# Fitting a minibinder to the helical face of a PRD domain

A phenylalanine, flanked along its helix by a tyrosine and another phenylalanine, marked the site in this study. The target was a PRD domain-containing protein from a Candidatus Aenigmatarchaeota archaeon, and the binder was a helical miniprotein of 93 residues. All structures were computed, and every outcome reflects how a prediction model rated the interface rather than any measurement.

Target sequence: MRSQEIAQILFNKLQTKSILITLNAIEYLRLKLKGLEPEVHLNEEKEIIDIIESHINNLTNIEKEEILFSLYTILFSLAQKISQRVGAG

Starting binder: GKSFEELKEVLEEIIREGNPGDKSGEAISLIREVSDEELEEIVAEHPEFSFLLAVPLDRRRLRRLRRKLEDYLDEEDPEYVRLALKVIDSRLA

Predicted structure:
């Protein structure tokens, strides 16, 4: 599974989620990349976490970094809507 | 250099679309290629890019970026800076 396809799936699912859910998904993936076993605490997180879990063992480290980058991009988009300070320049 | 200008263009596109598309690998490579001074210049011009910059950086560069971002905590709207610091601190942990 290509990182681009996974990132698009995550992008679509996170468009309706809060910034908190996106932050939790990022932290989950980060900890998994460090070889840790993070826990899921919120039902809203489960859908996103399940997508990550279904693909993570089949991905290279490069692909995992690309997905993580994509999650941060989604977080940025959500933060821009809150701050109204898009592109400061 | 040319990597600096390419990086700004790629980040602007990713942010404009709200989705990295097929550009995430290119962005990660460019972030690793540019100098510390160039990264700091990007942060100065576009503090909103800073947390994307944090993703591929090693510990030394993360600490340097973190110090630069602290300069902006007392600015008018620190939300992007606080988010970027959260990303950096998570990476350093």
């Amino acid at each position: 599974m290509r990182s681009q396809e996974i990132a698009q799936i995550l992008f679509n699912k996170l468009q309706t989620k809060s910034i908190l859910i996106t932050l939790n998904a990022i932290e989950y993936l980060r900890l998994k990349l460090k070889g840790l076993e993070p826990e899921v605490h919120l039902n809203e997180e489960k859908e996103i976490i399940d997508i990550i879990e279904s693909h993570i063992n089949n991905l290279t480290n490069i692909e995992k970094e690309e997905i993580l980058f994509s999650l941060y991009t989604i977080l940025f988009s959500l933060a821009q809507k809150i701050s109204q300070r898009v592109g400061a320049g | 250099g040319k990597s600096f200008e390419e990086l700004k263009e790629v980040l602007e596109e990713i942010i404009r679309e709200g989705n990295p598309g097929d550009k995430s690998g290119e962005a990660i490579s460019l972030i690793r290629e540019v100098s510390d001074e160039e990264l700091e210049e990007i942060v100065a011009e576009h503090p909103e890019f800073s947390f994307l910059l944090a993703v591929p950086l090693d510990r030394r560069r993360l600490r340097r970026l973190r110090r630069k971002l602290e300069d902006y905590l007392d600015e008018e709207d620190p939300e992007y800076v606080r988010l970027a610091l959260k990303v950096i601190d998570s990476r350093l942990a």

At the outset, binder helices 1, 2, 4 and 6 gathered around the target's F69, Y72 and F76, and binder R32 formed a salt bridge with target E65. Each round changed the current lead, the best design up to that point. Below, residues belong to the binder unless assigned to the target.

## Round 1: G21->S, F51->L, Y80->H

Together, G21->S, F51->L and Y80->H were expected to enhance affinity greatly. In helix 4, F51 had rested against target Y72 and F76, and leucine reached target L75 as well. Its branched side chain may have fitted between the rings better than another ring could. H80 kept the tyrosine's contact with target F76, while loop position 21 still only grazed target Q4. No single change could be credited, and all were carried into the new lead.

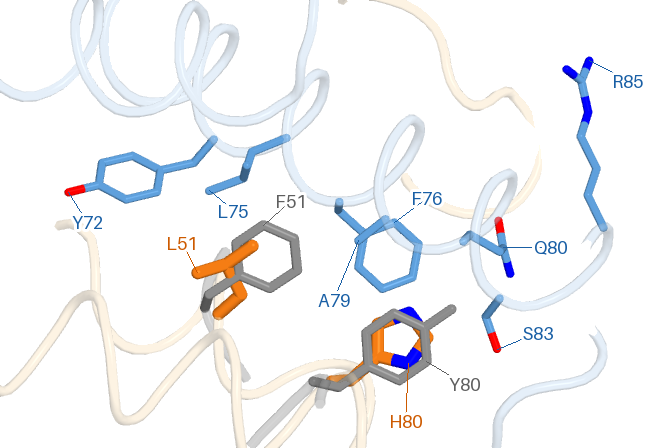
F51->L and Y80->H near target Y72, L75 and F76, with old side chains in gray, new ones in orange and target residues in blue. In every panel, a dashed line is a polar contact in that particular model; the discussion ignores those that don't recur across predictions.

## Round 2: S90->A, R91->K

The variant with S90->A and R91->K scored far below the current lead. In helix 6, serine had lightly touched target E27 and R30, and arginine had lain against R30. Both replacements merely brushed R30, and the distant S24 lost a hydrogen bond to target S70. Giving up a hydroxyl and a flat guanidinium group may have loosened this edge.

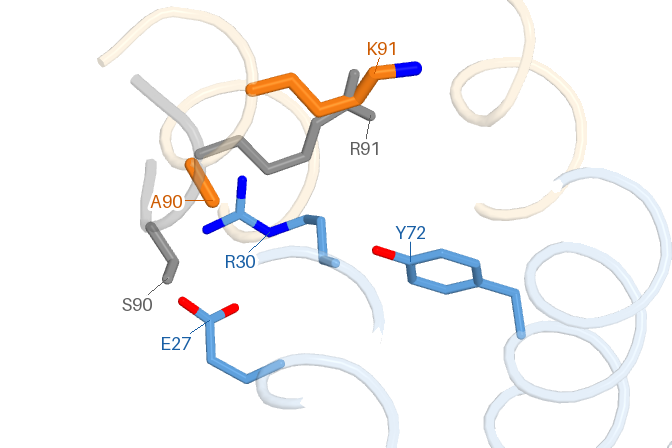
S90->A and R91->K beside target E27 and R30.

## Round 3: D22->S, L51->A, L52->I

Combining D22->S, L51->A and L52->I was predicted to be very harmful. Alanine kept none of L51's contacts, and I52 held target F69 and T73 but traded Y72 for F76. Loop position 22 remained marginal. Thinner packing around target Y72 was a plausible cause.

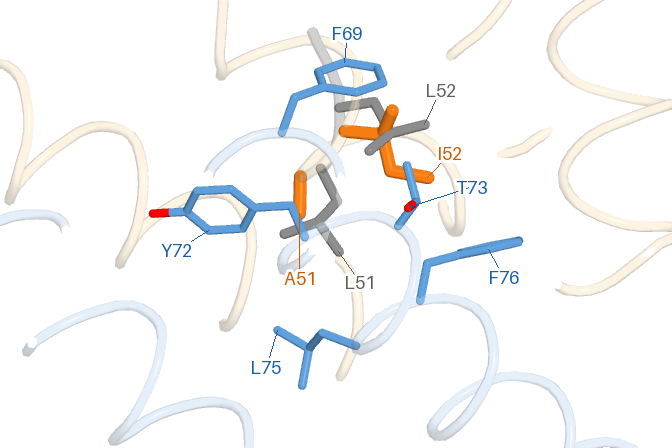
L51->A and L52->I facing target F69, Y72, L75 and F76.

## Round 4: P20->A, S21->P, I31->V, E48->L

With P20->A, S21->P, I31->V and E48->L, the design became a much poorer predicted binder. The model could not place it reliably. P20 had nestled against target A7, F11 and I74, whereas the other positions made only glancing contact. Shifting the rigid proline along the loop may have disturbed its shape.

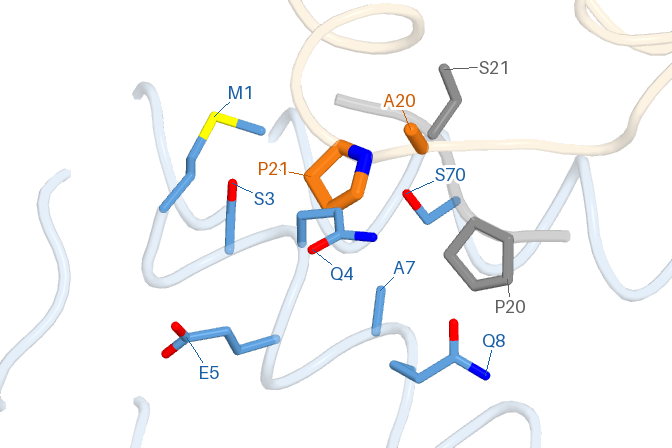
P20->A and S21->P near target Q4, A7 and Q8, with the variant overlaid on the earlier pose.

## Round 5: G18->S, G25->Y, L51->E, P78->N

G18->S, G25->Y, L51->E and P78->N were expected to reduce affinity sharply. No trustworthy pose emerged. G18 had made a backbone hydrogen bond to target S77, G25 had skimmed target E66, and P78 had no steady partner. Glutamate at 51 would put a charge into a hydrophobic patch, usually a costly move, though replacing the glycines could also have hurt.

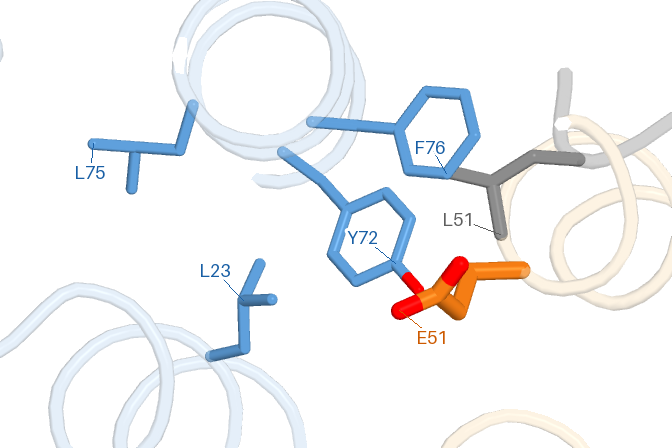
L51->E beside target Y72, L75 and F76.

## Round 6: I14->F, L51->F

The pair I14->F and L51->F scored well below the current lead, and its placement was uncertain. I14 had leaned on target T73, next to the patch served by L51. Extra rings may have crowded a surface already rich in aromatic side chains.

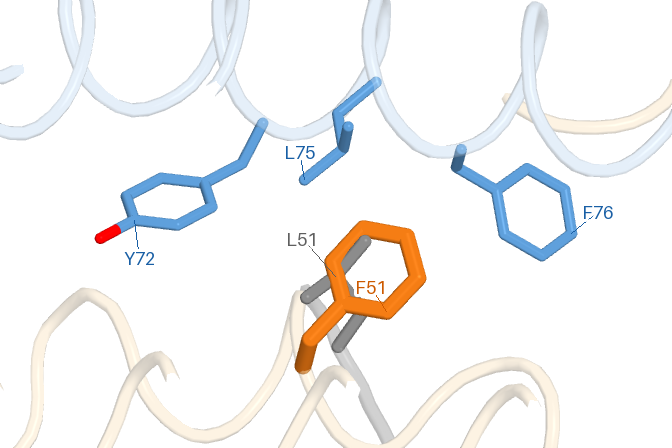
L51->F next to target Y72, L75 and F76.

## Round 7: G25->P, E79->T

Introducing G25->P and E79->T was predicted to be severely harmful, leaving no dependable pose. The old residues had scarcely reached target E66 and S83, respectively, so lost contacts explained little. Proline, which lacks a backbone amide hydrogen, may have distorted helix 2.

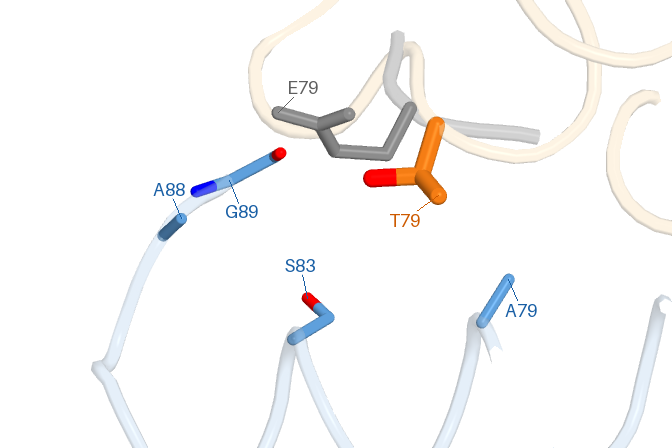
E79->T near target A79 and S83, with the variant overlaid on the earlier pose.

## Round 8: I15->V, S24->Y

I15->V with S24->Y gave a better predicted binder. Serine in helix 2 had touched target E66 and F69 and hydrogen-bonded to S70. Tyrosine gave up that bond but spread across all of these and target T73, probably burying more surface. V15 stayed on target F76, which E48, F49 and L52 now also met. Both changes entered the lead.

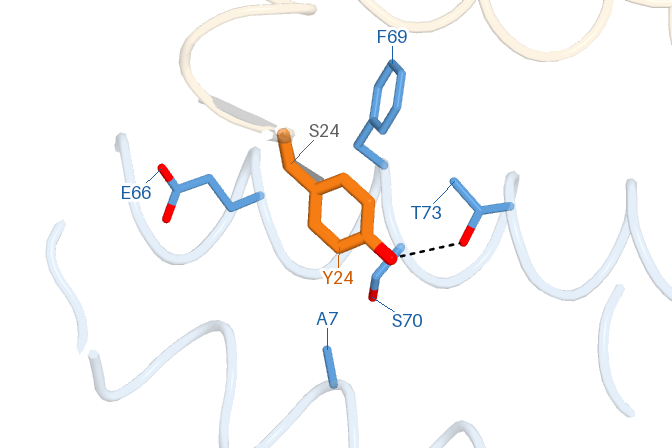
S24->Y against target E66, F69, S70 and T73.

## Round 9: L51->V, L83->Y, R91->F

A large drop in affinity was expected from L51->V, L83->Y and R91->F. The shorter valine retained target Y72 but lost L75 and F76. In helix 6, Y83 kept target L75 while exchanging I19 for L23, and F91 remained on target R30. The binder shifted, and F49 and L52 left target F76, suggesting that the new shapes fitted the central patch less well.

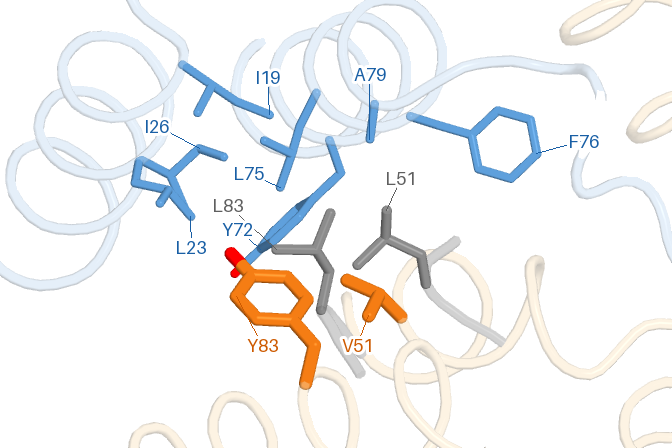
L51->V and L83->Y among target I19, L23, Y72, L75 and F76.

## Round 10: L51->F, H80->Y

Restoring the starting residues through L51->F and H80->Y produced a far poorer predicted binder with no reliable pose. In the current lead, H80 lay against target F76, A79 and Q80 and hydrogen-bonded to the F76 backbone, a geometry the longer tyrosine might not match. Since S21 was still present, the result suggested that L51, H80 or both had mattered in round 1.

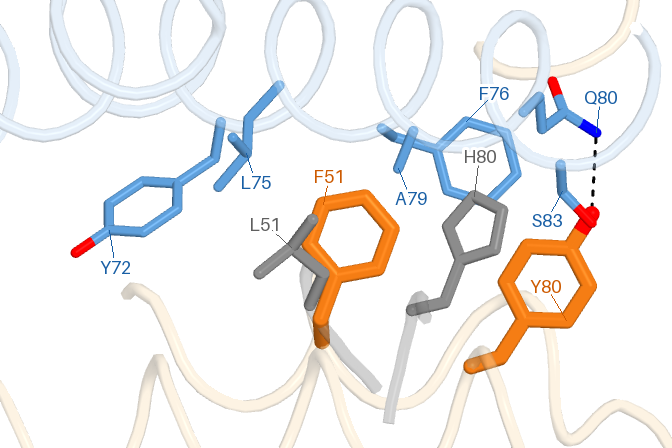
L51->F and H80->Y around target Y72, F76, A79 and Q80.

## Round 11: D22->N, Y24->K, L51->T

D22->N, Y24->K and L51->T together scored far below the current lead. The model found no convincing placement. D22 had been peripheral, but lysine removed the broad ring covering target F69 and T73, and threonine put a short, polar group at the hydrophobic center. Either loss could have been responsible.

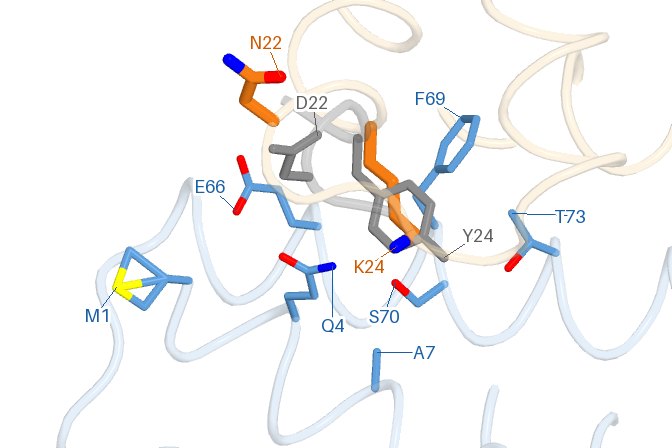
D22->N and Y24->K near target Q4, E66, F69 and T73.

## Round 12: D22->N, Y24->F, D77->N

The set D22->N, Y24->F and D77->N was predicted to be harmless but no real help, so the lead stayed unchanged. F24 covered the same target residues as tyrosine, implying that the ring mattered more than the hydroxyl. N22 still grazed target Q4, and N77 lost the aspartate's hydrogen bond to target S83 at no evident cost. D22->N thus seemed an unlikely culprit in round 11.

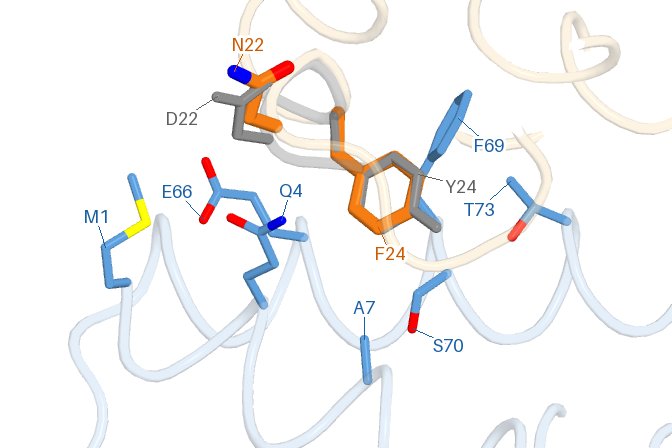
D22->N and Y24->F near target Q4, F69, S70 and T73.

## Round 13: N19->E, E37->D, F49->L, E79->L

N19->E, E37->D, F49->L and E79->L were jointly predicted to be helpful. E19 kept the asparagine's contact with target F11 and added a hydrogen bond to target Q8. In helix 6, L79 extended from target A79 to I82, nonpolar neighbors that should suit leucine better than glutamate. L49 stayed on target F76, and position 37 remained off the interface. The whole set passed into the lead.

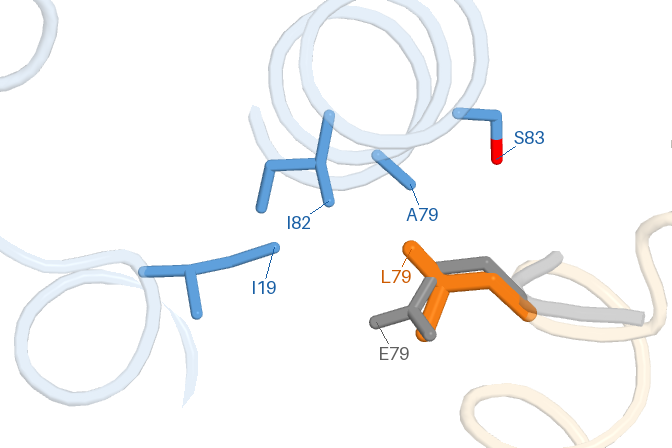
E79->L beside target A79 and I82.

## Round 14: I14->M, V55->F

I14->M and V55->F were expected to reduce affinity substantially. V55 had been tucked against target L68, F69 and Y72, but the binder now adopted another pose, with F55 on target F76, A79, Q80 and S83. Position 14 moved from the fringe of target F69 and T73 to that of I19, L20 and L23. The valine's niche was perhaps too tight for a ring.

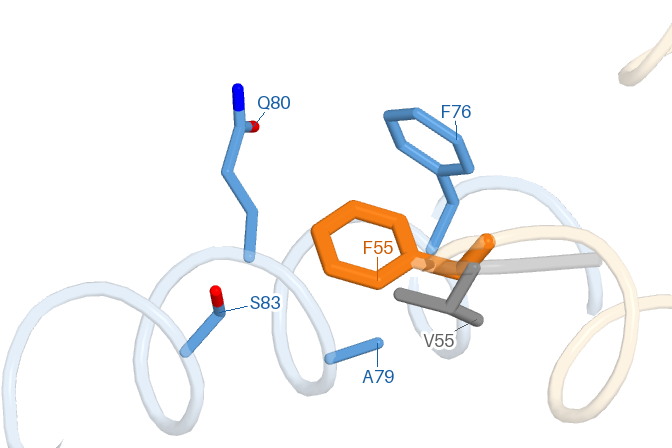
V55->F near target F76, A79, Q80 and S83, with the old binder overlaid on the new pose.

## Round 15: L52->M, H80->I

The design carrying L52->M and H80->I scored below the current lead. Methionine kept target F69, T73 and F76 but lost Y72, as isoleucine had in round 3. I80 preserved the histidine's packing, yet its side chain could not hydrogen-bond to the target F76 backbone. E19's bond to target Q8 also disappeared, so several small losses may have added up.

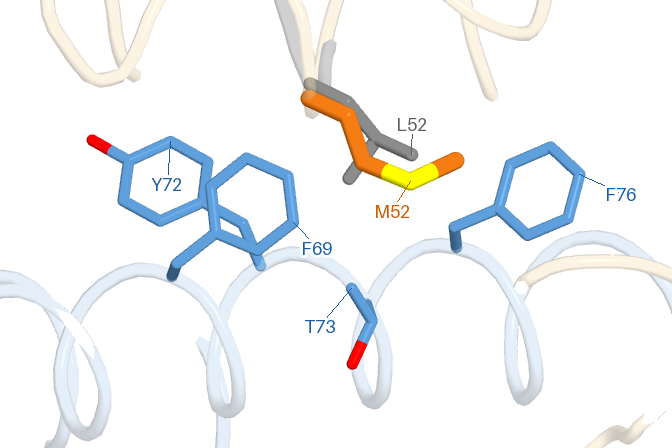
L52->M facing target F69, Y72, T73 and F76.

## Round 16: D22->S, L52->A

D22->S plus L52->A made a much poorer predicted binder that could not be placed with confidence. D22 had hardly reached target Q4, whereas L52 had spanned target F69, Y72, T73 and F76. Cutting it to a methyl group probably left a central gap.

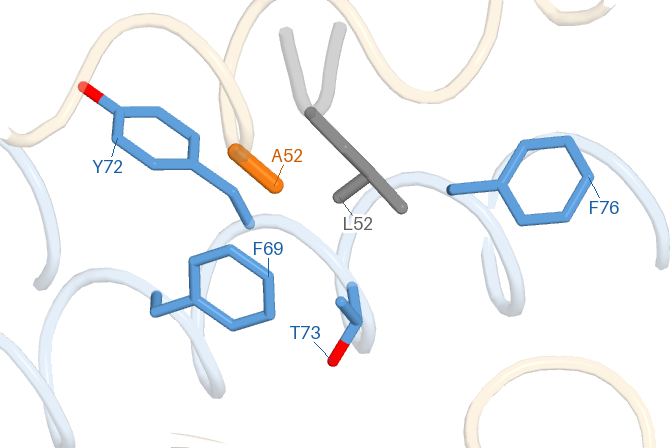
L52->A opposite target F69, Y72, T73 and F76.

## Round 17: G18->E, S21->H, L51->F

The combination of G18->E, S21->H and L51->F was predicted to be strongly harmful. In a different pose, loop positions 18 and 21 lost their faint contacts with target F11 and Q4. F51 held target L75 and F76 but exchanged Y72 for L23. Phenylalanine again appeared ill suited here, although it was never tested alone.

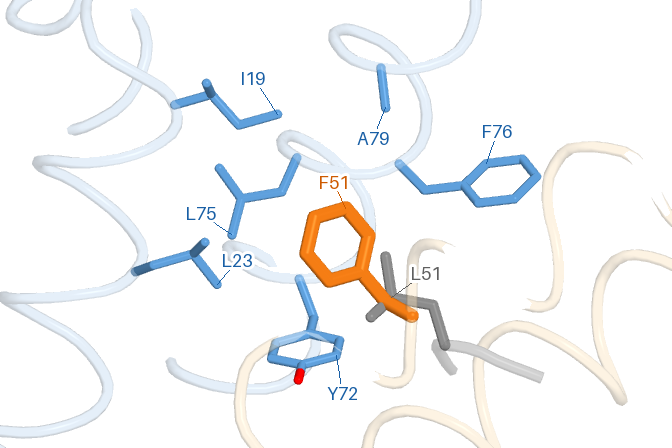
L51->F among target L23, Y72, L75 and F76.

## What the target wants from a binder

The best design came from round 13 and included the changes of rounds 1 and 8. It had a confidently modelled interface and scored far above the start.

Final binder: GKSFEELKEVLEEIVREGEPSDKYGEAISLIREVSDDELEEIVAEHPELSLLLAVPLDRRRLRRLRRKLEDYLDEEDPLHVRLALKVIDSRLA

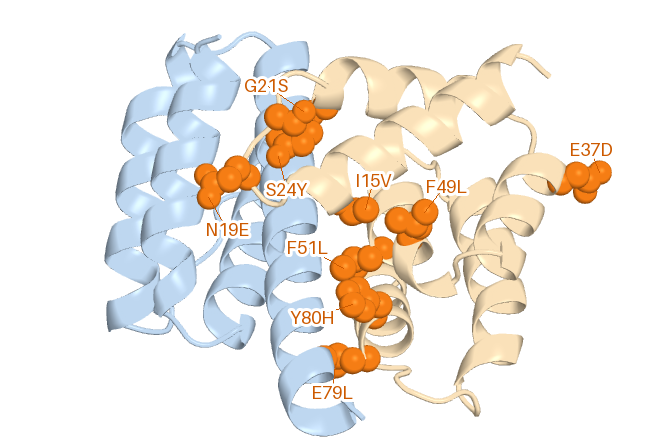
The final complex, with the target in pale blue, the binder in pale orange and side chains differing from the start as orange spheres.

The predictions favored compact aliphatic side chains against the target's F69, Y72 and F76. Leucines at 51 and 52 and valine at 55 formed the center, supported by V15, I28 and L49. Around them, the preferred designs had an aromatic ring at 24 over target F69 and T73, histidine at 80 bonding to the target F76 backbone, and leucines at 79 and 83 on nonpolar neighbors. At the rim, P20 packed on target A7 and F11, while E19, R32, S90 and R91 met target Q8, E65, E27 and R30, respectively.

Because changes always came in groups, these individual preferences remain inferences. The predictions argued against smaller, polar or aromatic residues at 51, replacing L52, enlarging V55, and disturbing P20 or the glycines at 18 and 25.